The target is a DUF3572 family protein from Alphaproteobacteria.

Target sequence: MVSSFCAYSLIFFQGLISRMTQGSIKNSDEAETLALEVLQFVLADEVLQGRFMSITGITPIDFRQAVHEKEFLGGVLDFLLGNETDLLKFCEEYQIDPEQPSIARRLLPGYTNSD

Starting nanobody, numbered sequentially along the chain: QVQLVESGGGLVQAGGSLRLSCAASGNIPALYEMGWYRQTPGSQRELVATIVMDPGQDAGNTNYVDSVKGRFTISGDNAKNTVYLQMSSLKPEDTAVYYCNLEDIIKLPGRDSNYWGQGTQVTVSS

This is the structural model for those sequences.
Amino acid sequence: MVSSFCAYSLIFFQGLISRMTQGSIKNSDEAETLALEVLQFVLADEVLQGRFMSITGITPIDFRQAVHEKEFLGGVLDFLLGNETDLLKFCEEYQIDPEQPSIARRLLPGYTNSD
Amino acid sequence: QVQLVESGGGLVQAGGSLRLSCAASGNIPALYEMGWYRQTPGSQRELVATIVMDPGQDAGNTNYVDSVKGRFTISGDNAKNTVYLQMSSLKPEDTAVYYCNLEDIIKLPGRDSNYWGQGTQVTVSS
């Protein structure tokens, strides 16, 4: 218990503390920045990139305009939030509290998710 | 952390042709635009042509300054992270240092999003 469990608990705890010391996302500008980081994460991985384009229907030619559109960026967050494994991997890589992407989503248009 | 290497410049007679190449290496963004700018002494750098470098696509969106439309063609090779500028019907006013540019389309705060080559001289004699 002491050495192995404590080492595991400490590693998990330090990871959680690091993510929690980042400021909470408070406004749409910060939410857009997070969505852009998510987009970079998605596009850097061929499997994620392919799935993202298949689900969203966006073509690569549209990205220069799309990265400036708040509704598109909300959709990027929806993509991440729809897969817990991808969400946790992103948050670990970018050292972000796993609750921050859902907070960011609420600050961007289209959040009703009525469909 | 992105390095750009231009080639293909030189001296050519008016009416002639040149083909510029620019290869990108290093930590290349997943979504980027490449292009060519030119500069003469005493002037600011002028856009010549750009192309969006889309993964898995044959052609990205291109843009040209009016003075080169119909004479210059930009194209890309995504597999080599390389852009080309085919210059035809060259005029003495096309004489300039041509710079390659790479712009990360995802612009995050606190990060460089633009990278420049050292430039290659193009001289068009009358």

Nothing here was measured: every structure and every effect on binding is a computed prediction.

## Variant 1: L31Y+I105M+K107L

If L31Y+I105M+K107L is introduced, binding is predicted to weaken sharply. In the starting binder, Leu31 in CDR1 rests against the target's Leu43 and Phe63, while in CDR3, Ile105 meets target Arg64 and Val67 and Lys107 grazes target Leu36. The variant cannot be placed reliably on the target, so its contacts offer no explanation. The starting sequence remains the working design.

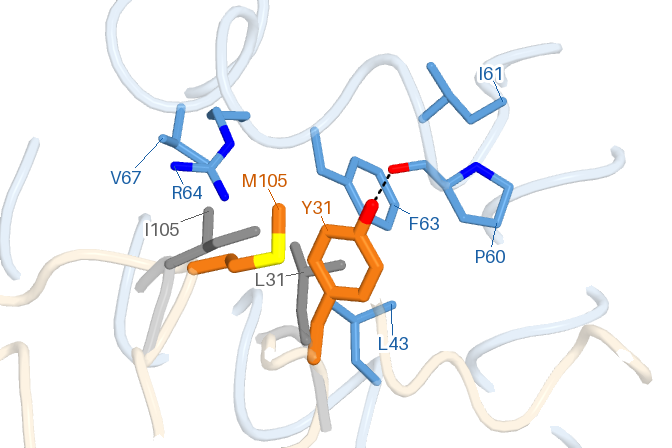
L31Y and I105M near target Leu43, Phe63, Arg64 and Val67, with old side chains gray, new ones orange and target residues blue. The close-ups each come from a single predicted structure, whose polar contacts are dashed; the text follows the consensus of the predictions, so the two can differ.

## Variant 2: P29L+V52L

Bottom line on P29L+V52L: greatly improved predicted binding. Neither original residue holds a stable contact, but Leu29 now lies against the target's Gln40, and Leu52 in CDR2 against its Arg64. The binder shifts, trading its Glu103 salt bridge to target Arg64 for a hydrogen bond from its Ala30 backbone to target Gln40. Longer reach, and a loop freed from proline, may both help. This becomes the working design.

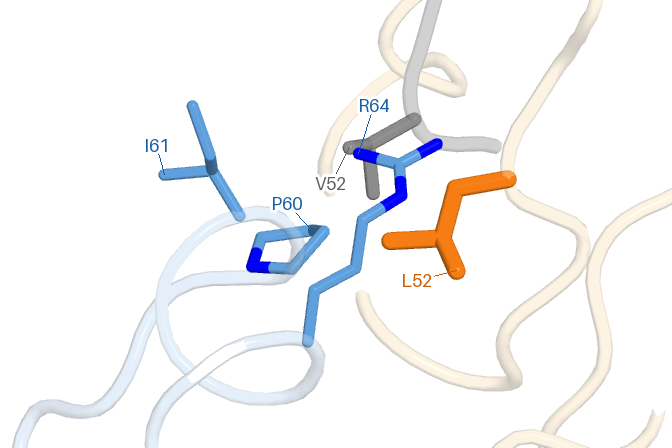
V52L beside target Pro60, Ile61 and Arg64.

## Variant 3: L29G+I51M+L52I

The verdict on L29G+I51M+L52I is reduced predicted binding. With no side chain, the binder's Gly29 hardly reaches target Gln40. Met51 loses isoleucine's faint touch on target Arg64, and Ile52 leans on target Pro60 instead of Arg64. Thinner packing is a plausible cause, and the mutations are dropped.

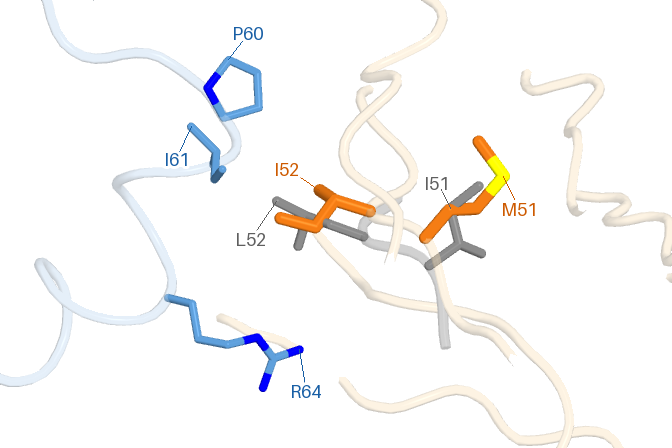
L52I and I51M near target Pro60, Ile61 and Arg64.

## Variant 4: E33P+D54S

E33P+D54S is predicted to weaken affinity greatly. Proline cannot keep the salt bridge from binder Glu33 to target Arg64, and Ser54 only brushes target Pro60, where aspartate sat against it. The binder moves: its Leu31 and Tyr32 find new contacts, but Leu29 and Ala30 let go of target Gln40. Losing the charge pair may matter most, though it is not tested alone. The working design stands.

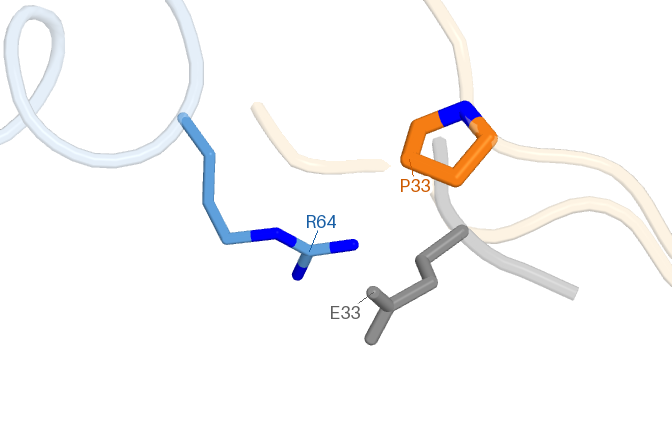
E33P beside target Arg64.

## Variant 5: L31T+I106V

Carrying L31T+I106V, the binder is expected to hold the target far more weakly than the working design does. Its polar Thr31 leaves target Leu43 and Phe63 for Pro60 and a hydrogen bond to Gln49. The shorter Val106 abandons target Leu36, Leu39 and Gln40 for Phe63 and Val67. The binder settles differently, apparently because two hydrophobic anchors have shrunk, and neither mutation is kept.

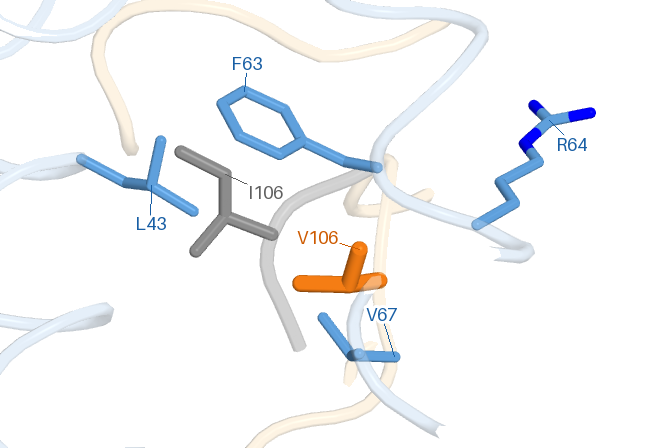
I106V near target Leu43, Phe63, Arg64 and Val67, with the old binder laid onto the new pose.

## Variant 6: L52V+D54L+P55Y

Once L52V+D54L+P55Y is introduced, the nanobody becomes a tighter binder in the prediction. Where its Asp54 met only target Pro60, Leu54 also reaches Leu43, Gln49 and Met53, a largely greasy patch that should suit leucine better than a charge. Binder Pro55 merely rested on target Gln49; Tyr55 hydrogen-bonds to it through the backbone and covers target Ala44 and Glu46.

As the pose adjusts, the restored Val52 moves from target Arg64 to Pro60, and binder Gln57 gains a hydrogen bond to target Gln49. All three mutations are carried forward.

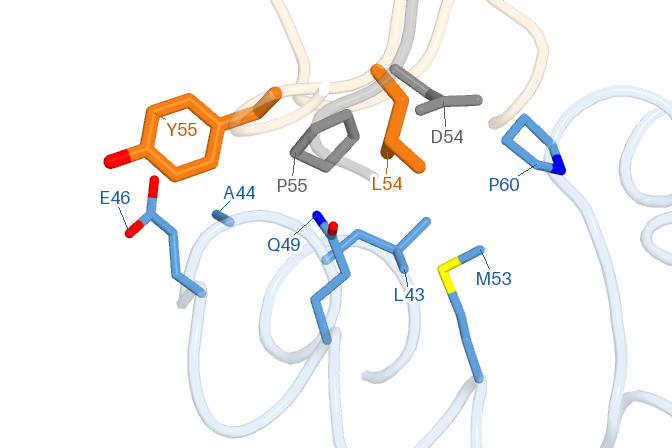
P55Y and D54L among target Leu43, Ala44, Glu46, Gln49, Met53 and Pro60, with the old binder laid onto the new pose.

## Variant 7: L29W+K107Y

With L29W+K107Y, binding is expected to weaken. The binder's Trp29 lies on target Gln40 just as leucine does, and Tyr107, like lysine, only skims target Leu36. The rings gain no new partners, while binder Pro109 loses target Thr33. The contacts say little more about why, and the variant is set aside.

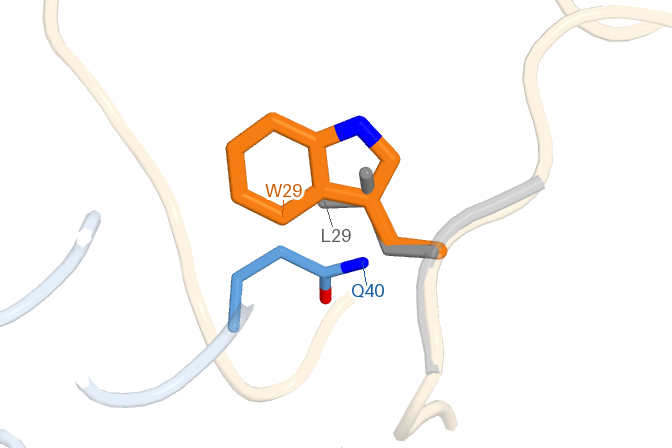
L29W beside target Gln40.

## Variant 8: L31I+E33D

Bottom line on L31I+E33D: improved predicted binding. The binder's Ile31 keeps target Leu43 and Phe63 and adds Pro60, while the shorter Asp33 preserves the salt bridge to target Arg64. Binder Val52 also picks up target Ile61. These conservative swaps seem to refine the fit, though their shares cannot be separated. Both join the working design.

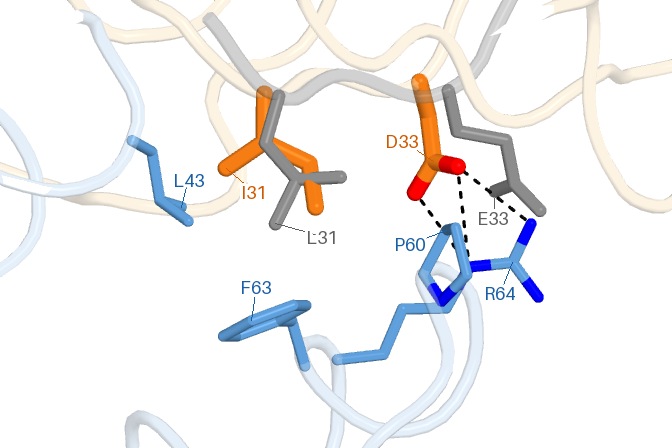
L31I and E33D with target Leu43, Pro60, Phe63 and Arg64.

## Variant 9: N27L+P109Y

The verdict on N27L+P109Y is much reduced predicted binding. Binder position 27 has no lasting contact as either residue. Tyr109 loses proline's contact with target Thr33, and the nanobody adopts a different pose. That small local loss hardly explains so large a change, and neither mutation is retained.

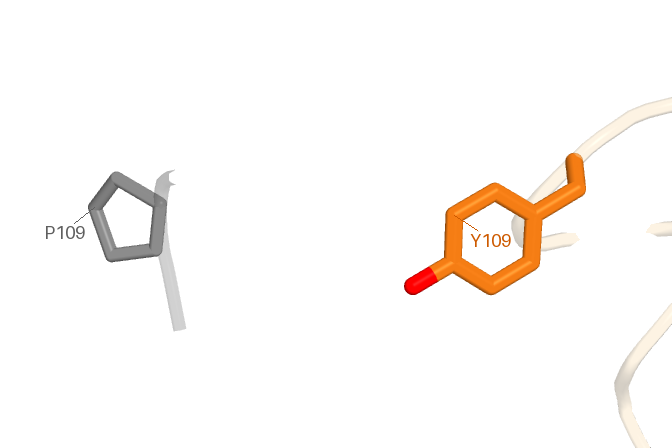
P109Y, with the old binder laid onto the new pose and no target residue close enough to draw.

## Variant 10: L29D+L54Q+G56L

L29D+L54Q+G56L greatly weakens modelled affinity. The binder's Asp29 adds a hydrogen bond to target Gln40, and Leu56 rests on target Glu46, which glycine scarcely reached. Gln54 hydrogen-bonds to target Gln49 but gives up Leu43 and Met53. Binder Ala30, Ile31 and Val52 lose contacts too. The new polar bonds appear poor compensation for hydrophobic packing, and the working design is unchanged.

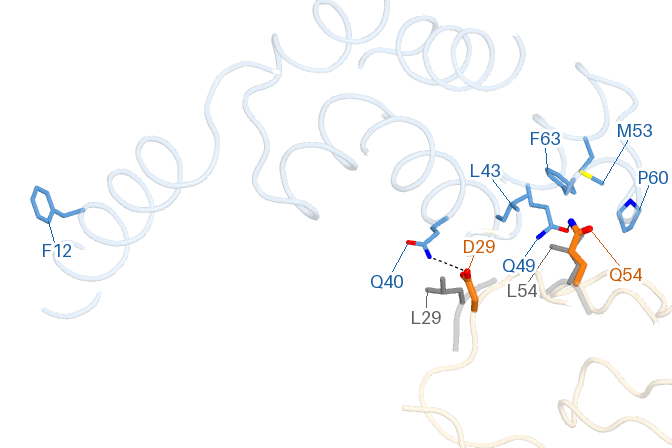
L54Q and L29D near target Gln40, Leu43, Gln49, Met53 and Pro60.

## Variant 11: I31V+P109T

Carrying I31V+P109T, the binder forms a weaker predicted interaction than the working design. Its Val31, one carbon shorter, no longer reaches target Pro60, and Thr109 slips almost clear of target Thr33. Binder Leu108 gains target Gln40, but Leu29 and Ala30 lose it, suggesting a less securely seated CDR1. The variant is dropped.

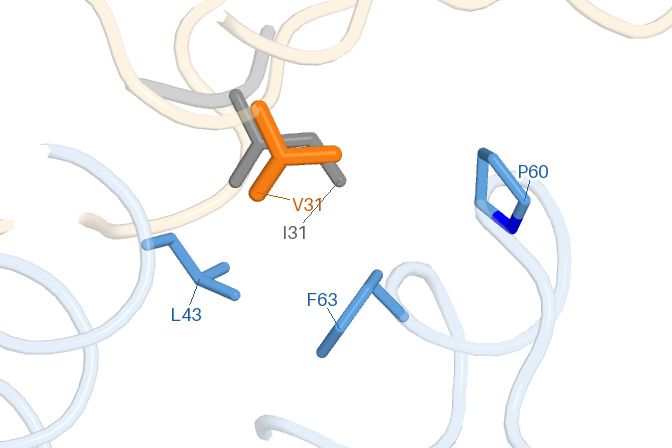
I31V with target Leu43, Pro60 and Phe63.

## Variant 12: L29S+I31L+V52M

Once L29S+I31L+V52M is introduced, the nanobody is predicted to bind about as tightly as before. Its Ser29 replaces packing on target Gln40 with a hydrogen bond, and the longer Met52 adds target Arg64 to Pro60 and Ile61. Meanwhile, binder Leu31 loses target Pro60, and binder Ile105 loses target Phe63 and Arg64. Gains and losses may cancel, and the working design stays.

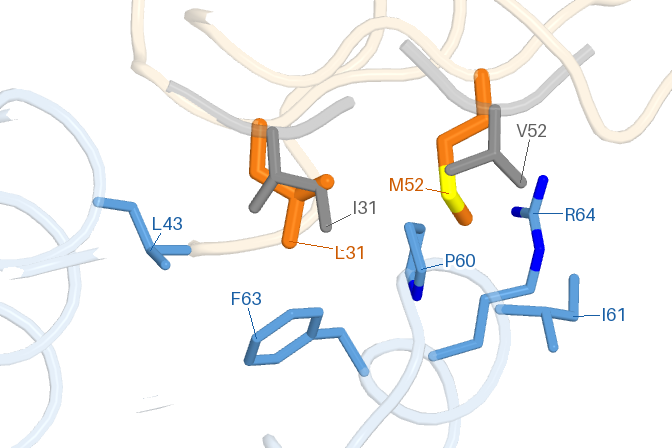
V52M and I31L near target Leu43, Pro60, Ile61, Phe63 and Arg64.

## Variant 13: A30S+Y55M+P109S

If A30S+Y55M+P109S is introduced, predicted binding stays about the same. The binder's Ser30 keeps alanine's backbone bond and adds hydrogen bonds to target Gln40 and the backbone of target Ala44. Met55 loses target Glu46 but retains Ala44 and the backbone bond to Gln49, which needs no aromatic ring. Ser109 only grazes target Thr33, so proline there seems dispensable in this combination. None is adopted.

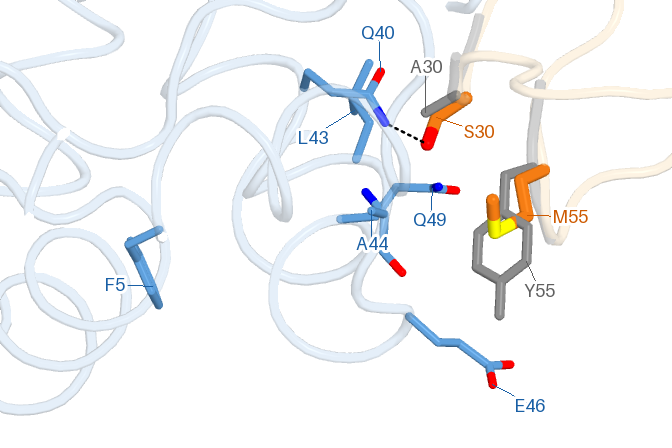
A30S and Y55M near target Gln40, Leu43, Ala44, Glu46 and Gln49.

## Variant 14: I31L+T50P+L108W

Bottom line on I31L+T50P+L108W: far poorer predicted binding. The binder's Trp108 keeps target Leu36 and Glu37 and adds Phe13, Ile17 and Gln40. However, the pose shifts, and binder Leu31, Asn61 and Pro109 lose target Pro60, Ile61 and Thr33, respectively. Pro50, like threonine, is marginal against target Arg64, but it could distort the strand entering CDR2. Tryptophan's bulk is another suspect. The variant is discarded.

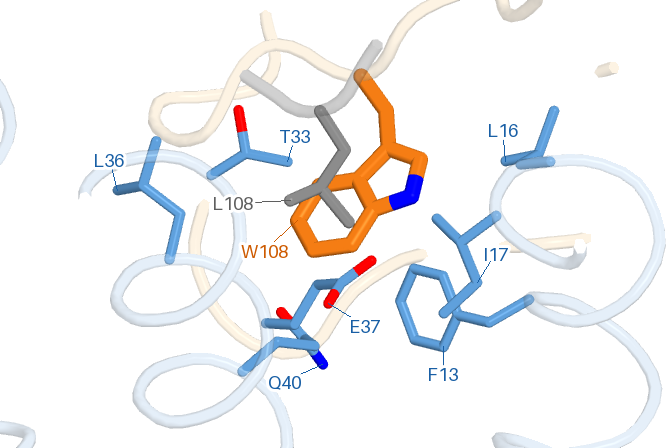
L108W among target Phe13, Ile17, Leu36, Glu37 and Gln40.

## Variant 15: N27Y+A30H+L54Y

The verdict on N27Y+A30H+L54Y is sharply reduced predicted binding. The binder's Tyr27 comes just within reach of target Gln40, but His30 loses the backbone bond to it. Tyr54 hydrogen-bonds to target Gln49 while surrendering Leu43. Binder Leu29 and Val52 also lose their packing, as though the larger side chains prop the loops away. The working design holds.

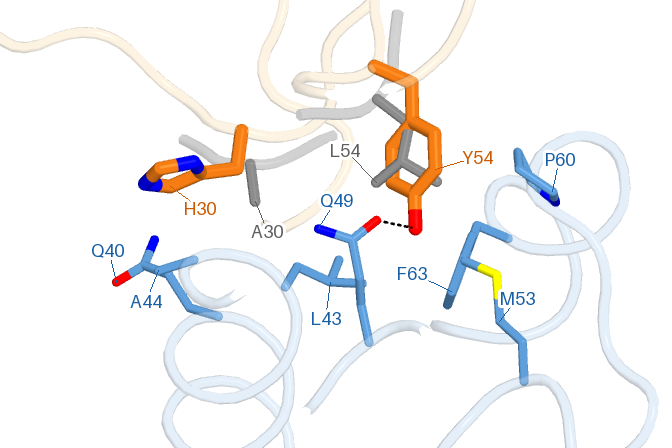
L54Y and A30H near target Gln40, Leu43, Ala44, Gln49, Met53 and Pro60.

## Variant 16: Q57S+I105Q

Q57S+I105Q lowers predicted affinity. The binder's Ser57 is apparently too short to keep the hydrogen bond to target Gln49. Gln105 bonds to the backbone of target Arg64 but loses Phe63 and Val67, both natural partners for isoleucine. Binder Val52 and Leu54 shed hydrophobic contacts as well, and the mutations are left behind.

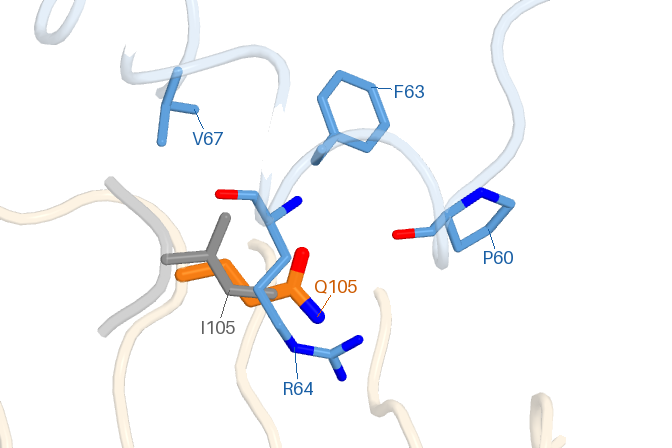
I105Q near target Phe63, Arg64 and Val67.

## Variant 17: L29N+L54F

Carrying L29N+L54F, the binder is expected to bind more weakly than the working design. Its Asn29 still lies on target Gln40, and Phe54 keeps all of leucine's partners while adding target Phe63. Yet binder Val52 loses target Pro60 and Ile61, as it does alongside Tyr54, so a ring here may displace its neighbor. Neither mutation is kept.

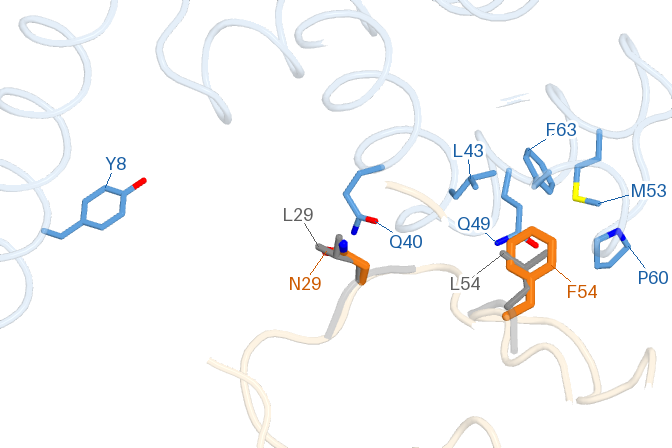
L54F and L29N near target Gln40, Leu43, Met53, Pro60 and Phe63.

## Variant 18: T50E+K107F

Once T50E+K107F is introduced, the nanobody is neither a clearly tighter nor a weaker binder in the prediction. Two marginal binder positions engage: Glu50 forms a salt bridge with target Arg64, and Phe107 rests on target Leu36, Val67 and His68. The contacts do not reveal why this brings no benefit, and the working design is retained.

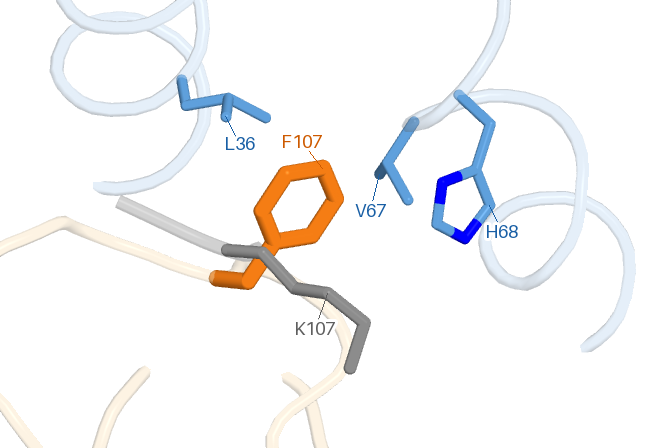
K107F with target Leu36, Val67 and His68.

## What the target wants

The best design is variant 8, which differs from the start by P29L+L31I+E33D+D54L+P55Y and is predicted to bind far better.

Final sequence: QVQLVESGGGLVQAGGSLRLSCAASGNILAIYDMGWYRQTPGSQRELVATIVMLYGQDAGNTNYVDSVKGRFTISGDNAKNTVYLQMSSLKPEDTAVYYCNLEDIIKLPGRDSNYWGQGTQVTVSS

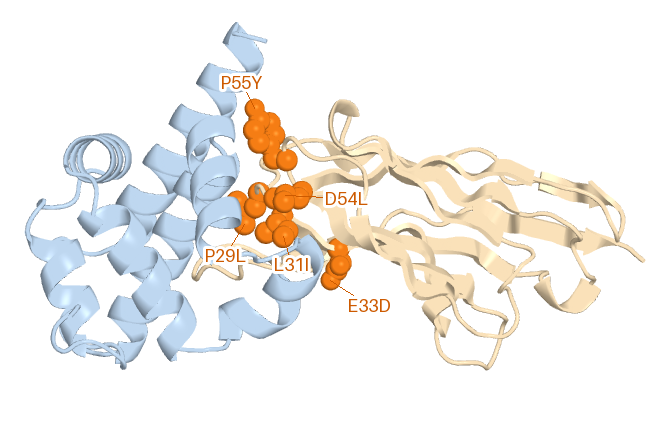
The final complex, with the target pale blue, the binder pale orange and side chains that differ from the start as orange spheres.

The predictions favor medium-sized aliphatic side chains over the target's Leu43, Met53, Pro60 and Phe63, supplied by binder Ile31 and Leu54 with Val52 alongside. In CDR3, they favor keeping Ile105 against target Phe63 and Val67, and Ile106 and Leu108 around target Leu36.

Around this core, they favor an acid at binder position 33 facing target Arg64, a small residue at 30 with its backbone bonded to target Gln40, and hydrogen bonds to target Gln49 from binder Gln57 and the backbone of 55. Binder position 29 can meet target Gln40 with leucine or serine, and 55 accepts tyrosine or methionine.

Since mutations are always tested together, the warnings are inferences: avoid polar residues at binder positions 31, 54 and 105, shorter ones at 31 and 106, and rings at 30, 31 and 54. Extra contacts alone do not ensure better predicted binding, especially when they cost the neighboring residues theirs.